# Replacing side chains in a nanobody against an ACT domain protein

The target is an ACT domain-containing protein from Desulfarculaceae.

Target sequence: MEKERVFVVVLGKDQKGIIAQVSGLLFKHGANIEDVQQKVMDGTFVMTMLVDISDSASGSAGLRDALEELAASMGLRVMLHNEAVIKAMHRI

Starting nanobody, numbered sequentially like the target: QVQLQESGGGLVQPGGSLRLSCAASGDISSIFSIGWYRQSPGKQRELVATIYPSGRIGHVYSVKGRFTISRENAKNAWYLQMNSLKPEDTGVYYCHALDFSFEESWGQGTQVTVSS

Backbone model:
């Protein structure tokens, strides 16, 4: 019964409401945000989140679909990376 | 805000098919997603399928390949086509809308019963 966590990366033109919209959607999908880092550089917004999706009935695929739809509506890009895969790639 | 009304439920034999309909009125342009949820006796309401403005469709794993969600824009209506029905599909099916402010709207539900 391993924790299932994903890294969520959001990037694009800075605008109001990015964090509110992304976090609200994650909440509606039963996800818990464990860490957030964000930076705005010359009008470009970049945010990385570590998100526990263990209790999400949507799973990583359903969450990806929802986040991609939300990001598209805001003109942003989103990427999800499974933490376990990232950790496995760094165990050499 | 939107109002949702489901229809199309009923009694069907295992292996059979039903099509549920969800009609929407009100602020249709505010809808971020339309979903179908079901609630089996003694269980919590669970997501079955979702459709987004782009036409992207998501299903929960247990119904993948058997249920299809679709949209008819001219009627502000969404459908859940349910094929290869099993007794475990029995429950009340609810249409659900989530708007871009993450306000939720629910229909009143339609009963689906799968038994011999």

All structures and binding outcomes here are computed rather than measured.

## 1. Y52W

The predicted verdict on Y52W is an impaired binder. In CDR2 of the starting design, Tyr52 lies against the target's Asp65, Ala66 and Glu69. With tryptophan, no reliable bound arrangement emerges, perhaps because the larger ring fits poorly against this helix.

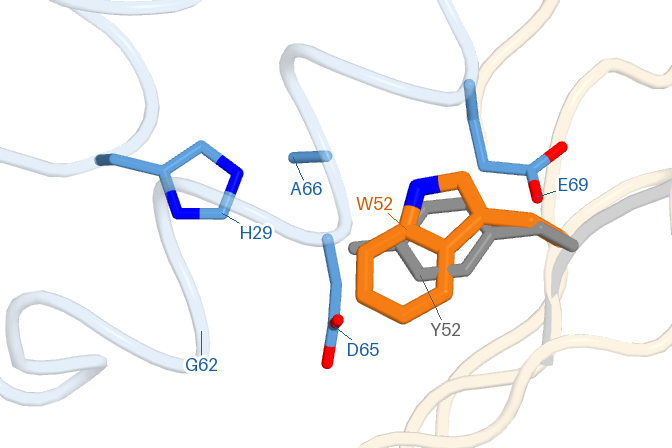
Y52W overlaid on the earlier pose, with the old side chain gray, the new one orange, and target residues including Asp65, Ala66 and Glu69 blue. These views use one predicted model apiece and draw its polar contacts as dashes; the text goes by what most predictions agree on, which may be fewer bonds.

## 2. F32Y + Y52F

After F32Y + Y52F, the binder is expected to bind more loosely. Phe32 in CDR1 touches the target's Leu25, Glu69 and Leu70. The variant adds a hydroxyl at this largely greasy spot and removes one from position 52. Its placement becomes uncertain, and either replacement could be responsible.

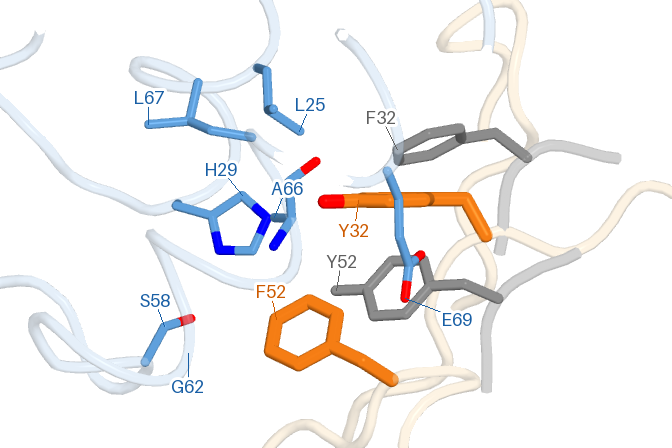
F32Y + Y52F near the target's Leu25, Ala66 and Glu69.

## 3. F102L + E104W

In predicted binding, F102L + E104W falls below the running best. In CDR3, Phe102 covers the target's Gln21, Gly24, Leu25, Lys28 and Leu70, while Glu104 only grazes Lys28. Losing both a broad ring and a negative charge leaves no convincing complex.

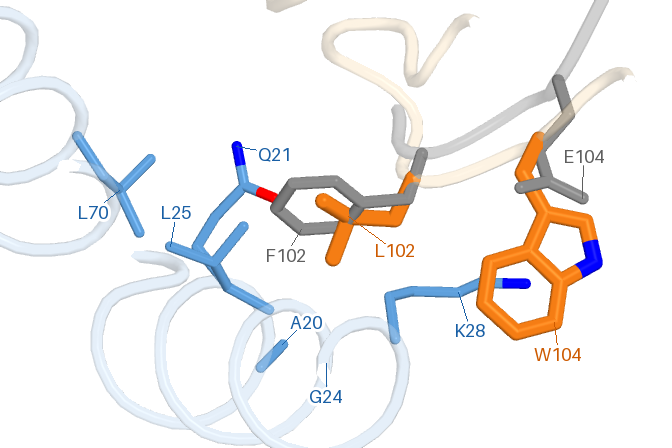
F102L + E104W by the target's Gln21, Leu25 and Lys28.

## 4. E104L

E104L alone yields a weaker predicted binder, with no dependable pose. Although Glu104 has little contact with the target's Lys28, its charge may complement that lysine in a way leucine cannot.

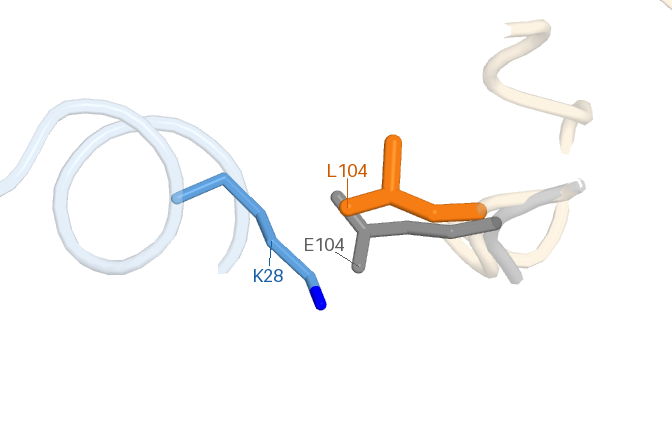
E104L overlaid on the earlier pose beside the target's Lys28.

## 5. F32L + F102Q

With F32L + F102Q, the modelled binding is looser. Both original rings rest on the target's Leu25 and Leu70, and the variant finds no settled position without them. Reduced hydrophobic cover is a plausible cause, though the two effects cannot be separated.

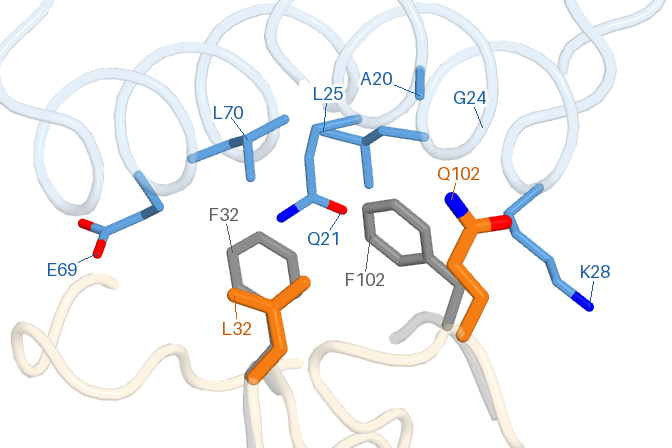
F32L + F102Q overlaid on the earlier pose near the target's Leu25 and Leu70.

## 6. R56Y

R56Y is predicted to make the binder inferior to the running best. Arg56 in CDR2 forms salt bridges with three acidic target residues: Asp65, Glu68 and Glu69. Neutral tyrosine cannot supply these, which may be why the docking becomes unreliable.

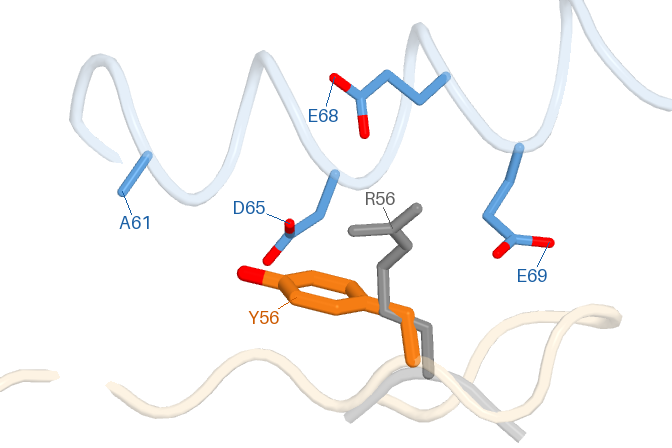
R56Y overlaid on the earlier pose at the target's Asp65, Glu68 and Glu69.

## 7. Y52N + S54H

The computed verdict on Y52N + S54H is a poorer binder. It gives up both the Tyr52 ring and Ser54, a CDR2 residue that hydrogen-bonds to the target's Glu69. No clear binding mode remains, and either loss might explain that.

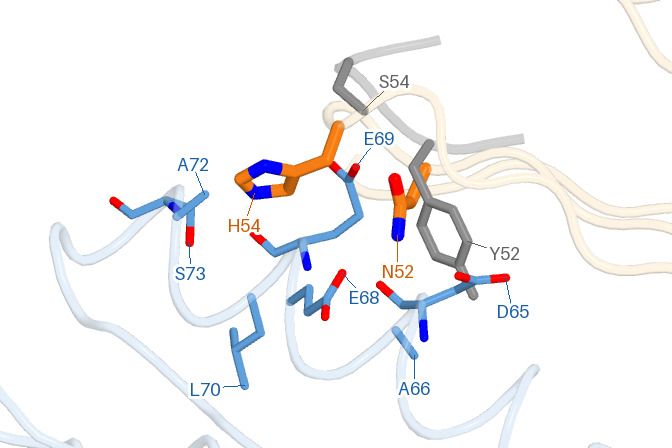
Y52N + S54H overlaid on the earlier pose along the target's Asp65, Ala66 and Glu69.

## 8. F102W

After F102W, the binder is predicted to bind far more tightly. Trp102 keeps phenylalanine's packing against the target's Gln21, Gly24, Leu25, Lys28 and Leu70. It adds hydrogen bonds to the side chain and backbone of Gln21, and its own backbone bonds to Lys28.

Tryptophan offers a wider ring and an NH donor, which seems to suit a hydrophobic patch with a polar edge. This variant becomes the running best.

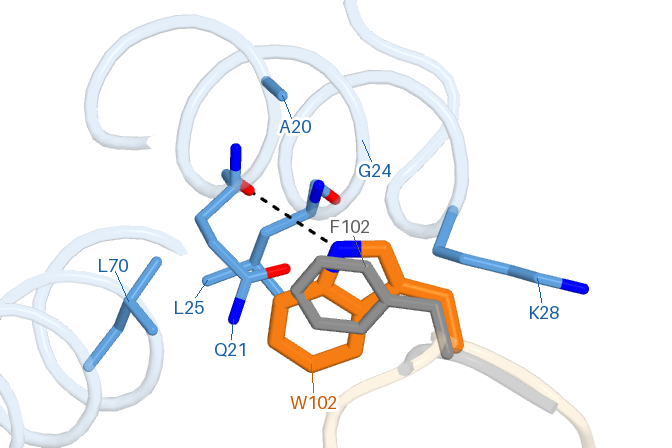
F102W among the target's Gln21, Gly24, Leu25, Lys28 and Leu70.

## 9. D99T + E104D

For modelled binding, D99T + E104D surpasses the running best, and both CDR3 replacements are carried forward. Position 99 has no stable target contact before or after. Glu104 by now forms a salt bridge with the target's Lys28, and the shorter Asp104 preserves it.

The new contacts appear in CDR2, where His59 meets the target's Ala61 and hydrogen-bonds to Asp65. The binder may sit a little differently, but neither replacement can be credited alone.

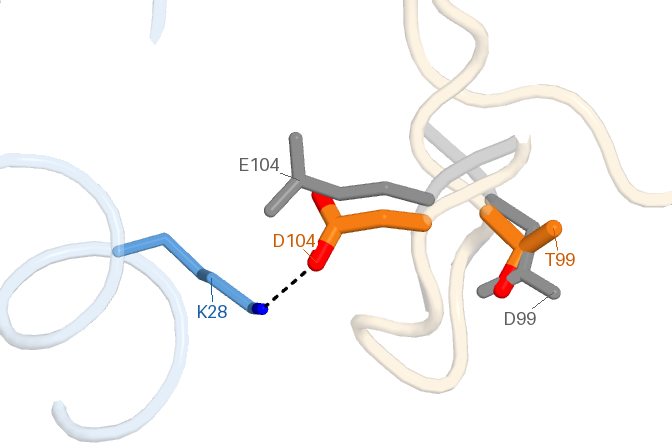
D99T + E104D with the target's Lys28.

## 10. W102F

The reversal W102F gives an impaired binder in the prediction. Phenylalanine retains most of the packing but loses the hydrogen bonds to the target's Gln21 and the contact with Leu70. The binder's His59 also stops packing against Asp65. This supports tryptophan's value in a second sequence background.

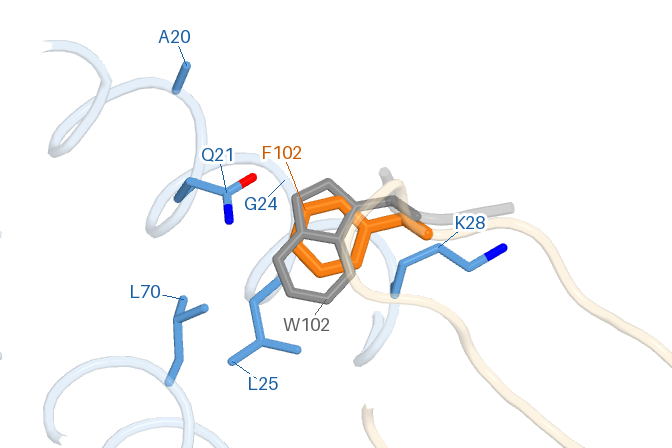
W102F facing the target's Gln21, Leu25 and Leu70.

## 11. S54R

After S54R, the binder is expected to bind about as before. Arginine trades serine's hydrogen bond to the target's Glu69 for packing and a salt bridge with the same residue, while the binder's Arg56 regains a bridge to Asp65. The cost of ordering a long side chain may offset these gains. The running best keeps Ser54.

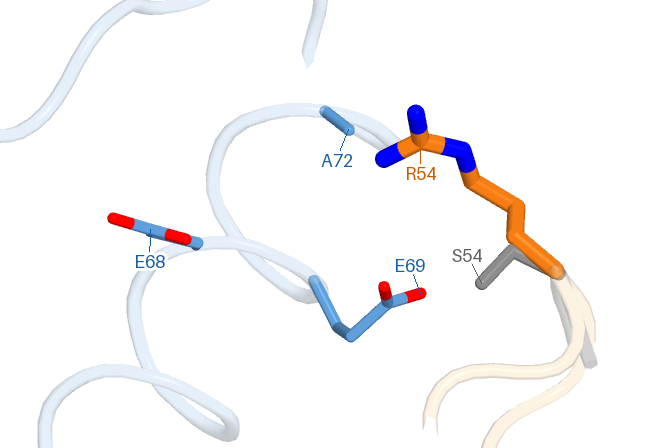
S54R near the target's Glu68, Glu69 and Ala72.

## 12. S54K

S54K puts predicted binding below that of the running best. Lys54 makes no lasting target contact, so serine's bond to Glu69 goes unreplaced. The binder's His59 also loses its hold on the target's Ala61 and Asp65. Positive charge alone appears insufficient here.

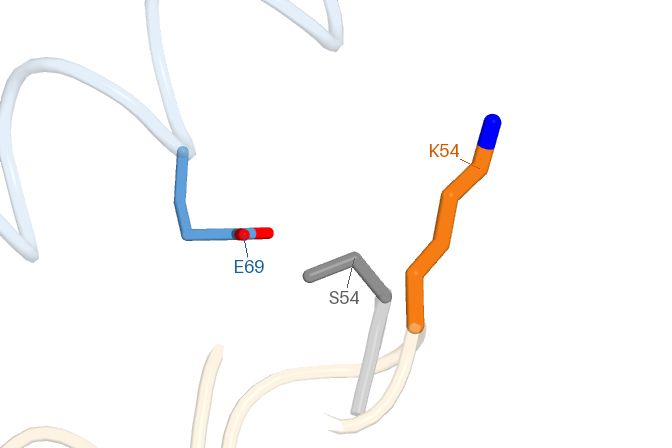
S54K beside the target's Glu69.

## 13. R56M

The prediction for R56M is a severely impaired binder. Arg56 in the running best lies against the target's Asp65 and Glu69 and pairs with Glu68 and Glu69. Methionine is similarly long but uncharged, and no trustworthy pose results, suggesting that reach alone is not enough.

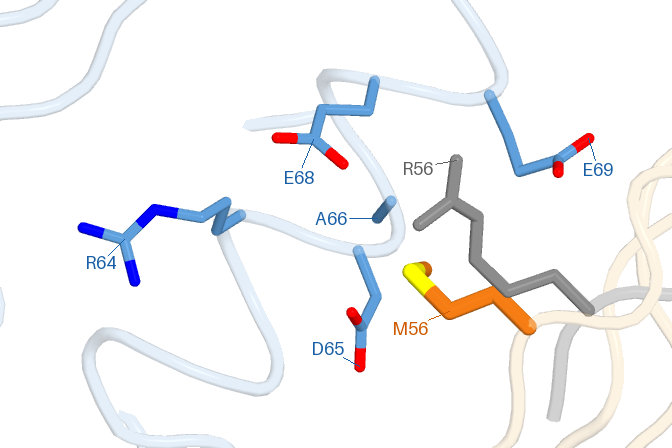
R56M overlaid on the earlier pose by the target's Asp65, Glu68 and Glu69.

## 14. Y52R

After Y52R, computed binding is much looser, with no well-defined complex. Arginine might seem a match for the target's Asp65 and Glu69, but Tyr52 also covers Ala66 between them. Given the tryptophan result, this site probably depends on a ring of the right size.

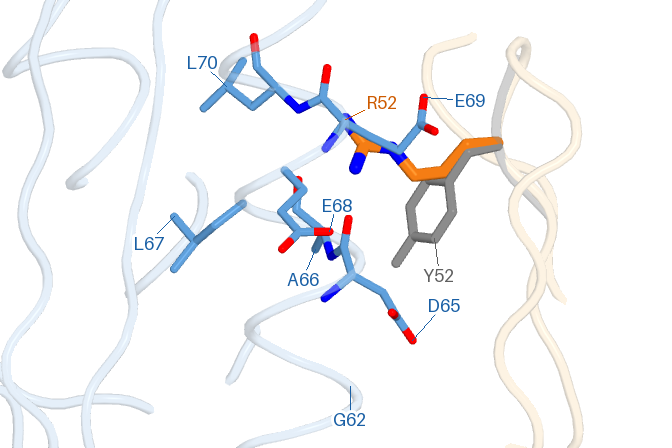
Y52R overlaid on the earlier pose near the target's Asp65, Ala66 and Glu69.

## 15. R56T

R56T is predicted to leave the binder far behind the running best. Threonine can form hydrogen bonds, but it is too short and lacks the charge to reproduce arginine's salt bridges with the target's Glu68 and Glu69. The variant has no credible pose.

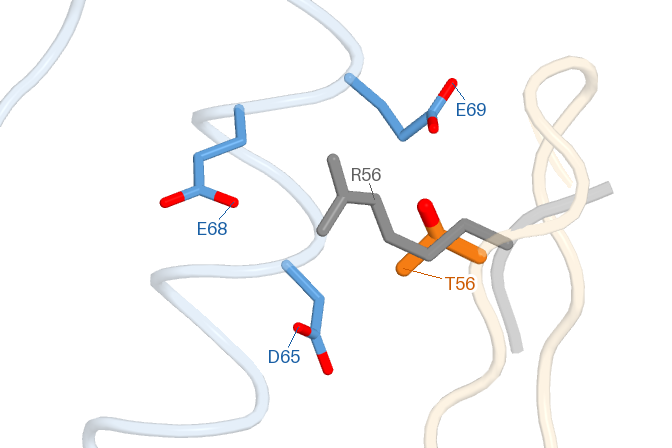
R56T overlaid on the earlier pose at the target's Asp65, Glu68 and Glu69.

## 16. P53Y

The predicted verdict on P53Y is an improved binder. Pro53 in CDR2 only brushes the target's Glu69, whereas Tyr53 packs against Glu69 and Ser73 and hydrogen-bonds to the backbone of both. It appears to use a stretch of helix that proline left mostly uncovered.

Nearby, the binder's Tyr52 gains a hydrogen bond to the backbone of target Ala66, and Arg56 adds a salt bridge with Asp65 and packing against Glu68. His59 gives up some contact with Asp65. Tyr53 joins the running best.

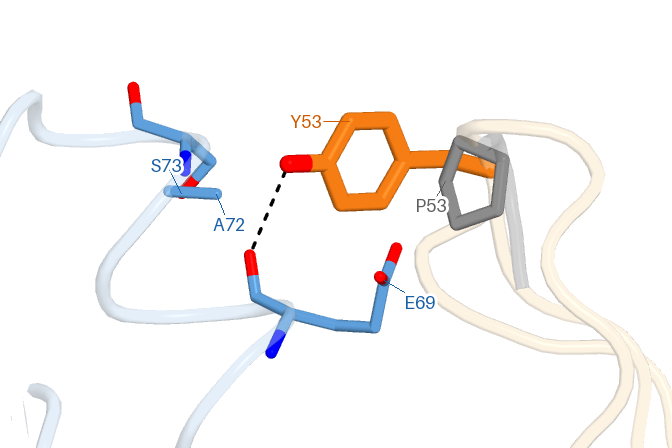
P53Y beside the target's Glu69, Ala72 and Ser73.

## 17. F32R

With F32R, the binder is expected to bind far more weakly. Phe32 now contacts the target's Leu25, Ala66, Glu69 and Leu70, and arginine leaves the complex unresolved. Placing a charge among three nonpolar residues probably costs more than Glu69 could repay.

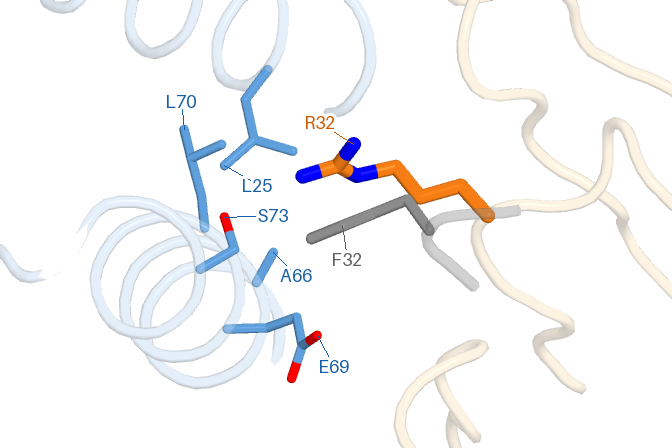
F32R among the target's Leu25, Ala66, Glu69 and Leu70.

## 18. R56L

In modelled binding, R56L is greatly inferior to the running best. Leucine removes the salt bridges to the target's Asp65, Glu68 and Glu69, and no firm pose is found. Four different neutral replacements have now fared worse here, pointing to charge as the shared missing feature.

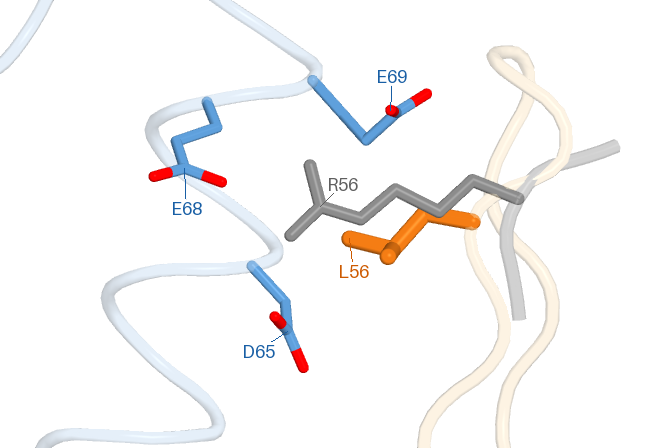
R56L overlaid on the earlier pose near the target's Asp65, Glu68 and Glu69.

## 19. S54T

S54T yields a much poorer predicted binder, whose placement is uncertain. Threonine retains the kind of hydroxyl that Ser54 offers the target's Glu69, so the contacts do not explain the drop. Since the long arginine was tolerated before Tyr53 arrived, branching near the backbone or the new neighbour may matter.

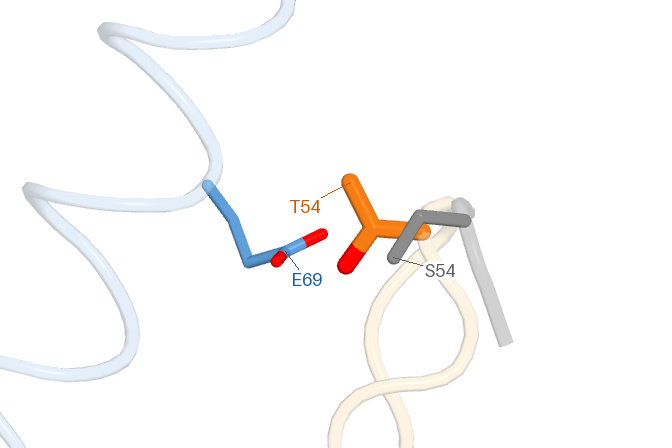
S54T overlaid on the earlier pose beside the target's Glu69.

## What the target wants from a binder

The best design overall carries P53Y + D99T + F102W + E104D. It has a confidently modelled interface and is predicted to bind far better than the starting nanobody.

Final sequence: QVQLQESGGGLVQPGGSLRLSCAASGDISSIFSIGWYRQSPGKQRELVATIYYSGRIGHVYSVKGRFTISRENAKNAWYLQMNSLKPEDTGVYYCHALTFSWEDSWGQGTQVTVSS

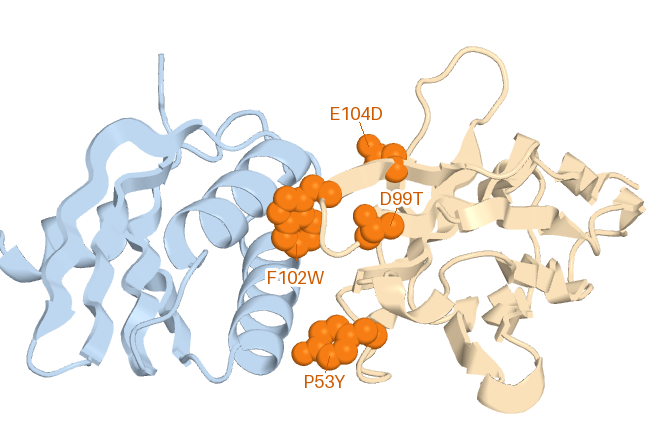
The final complex, with the target pale blue, the binder pale orange and the replaced side chains as orange spheres.

The predictions favor aromatic cover over the target's Leu25 and Leu70, supplied by the binder's Phe32 and Trp102. Tryptophan is preferred at 102, where it also hydrogen-bonds to the target's Gln21. At binder position 104, an acidic side chain complements the target's Lys28.

Along the target helix from Asp65 to Ser73, they favor arginine at binder position 56 to meet the three acids, and tyrosines at 52 and 53 to pack and bond to the backbone. Position 54 is served by serine's hydrogen bond to the target's Glu69, with arginine about equal where tested.

They disfavor neutral residues at binder position 56, arginine at 32 or 52, tryptophan at 52, leucine at 104, and lysine or threonine at 54. Despite the acidic helix, none of the added positive charges improves predicted binding.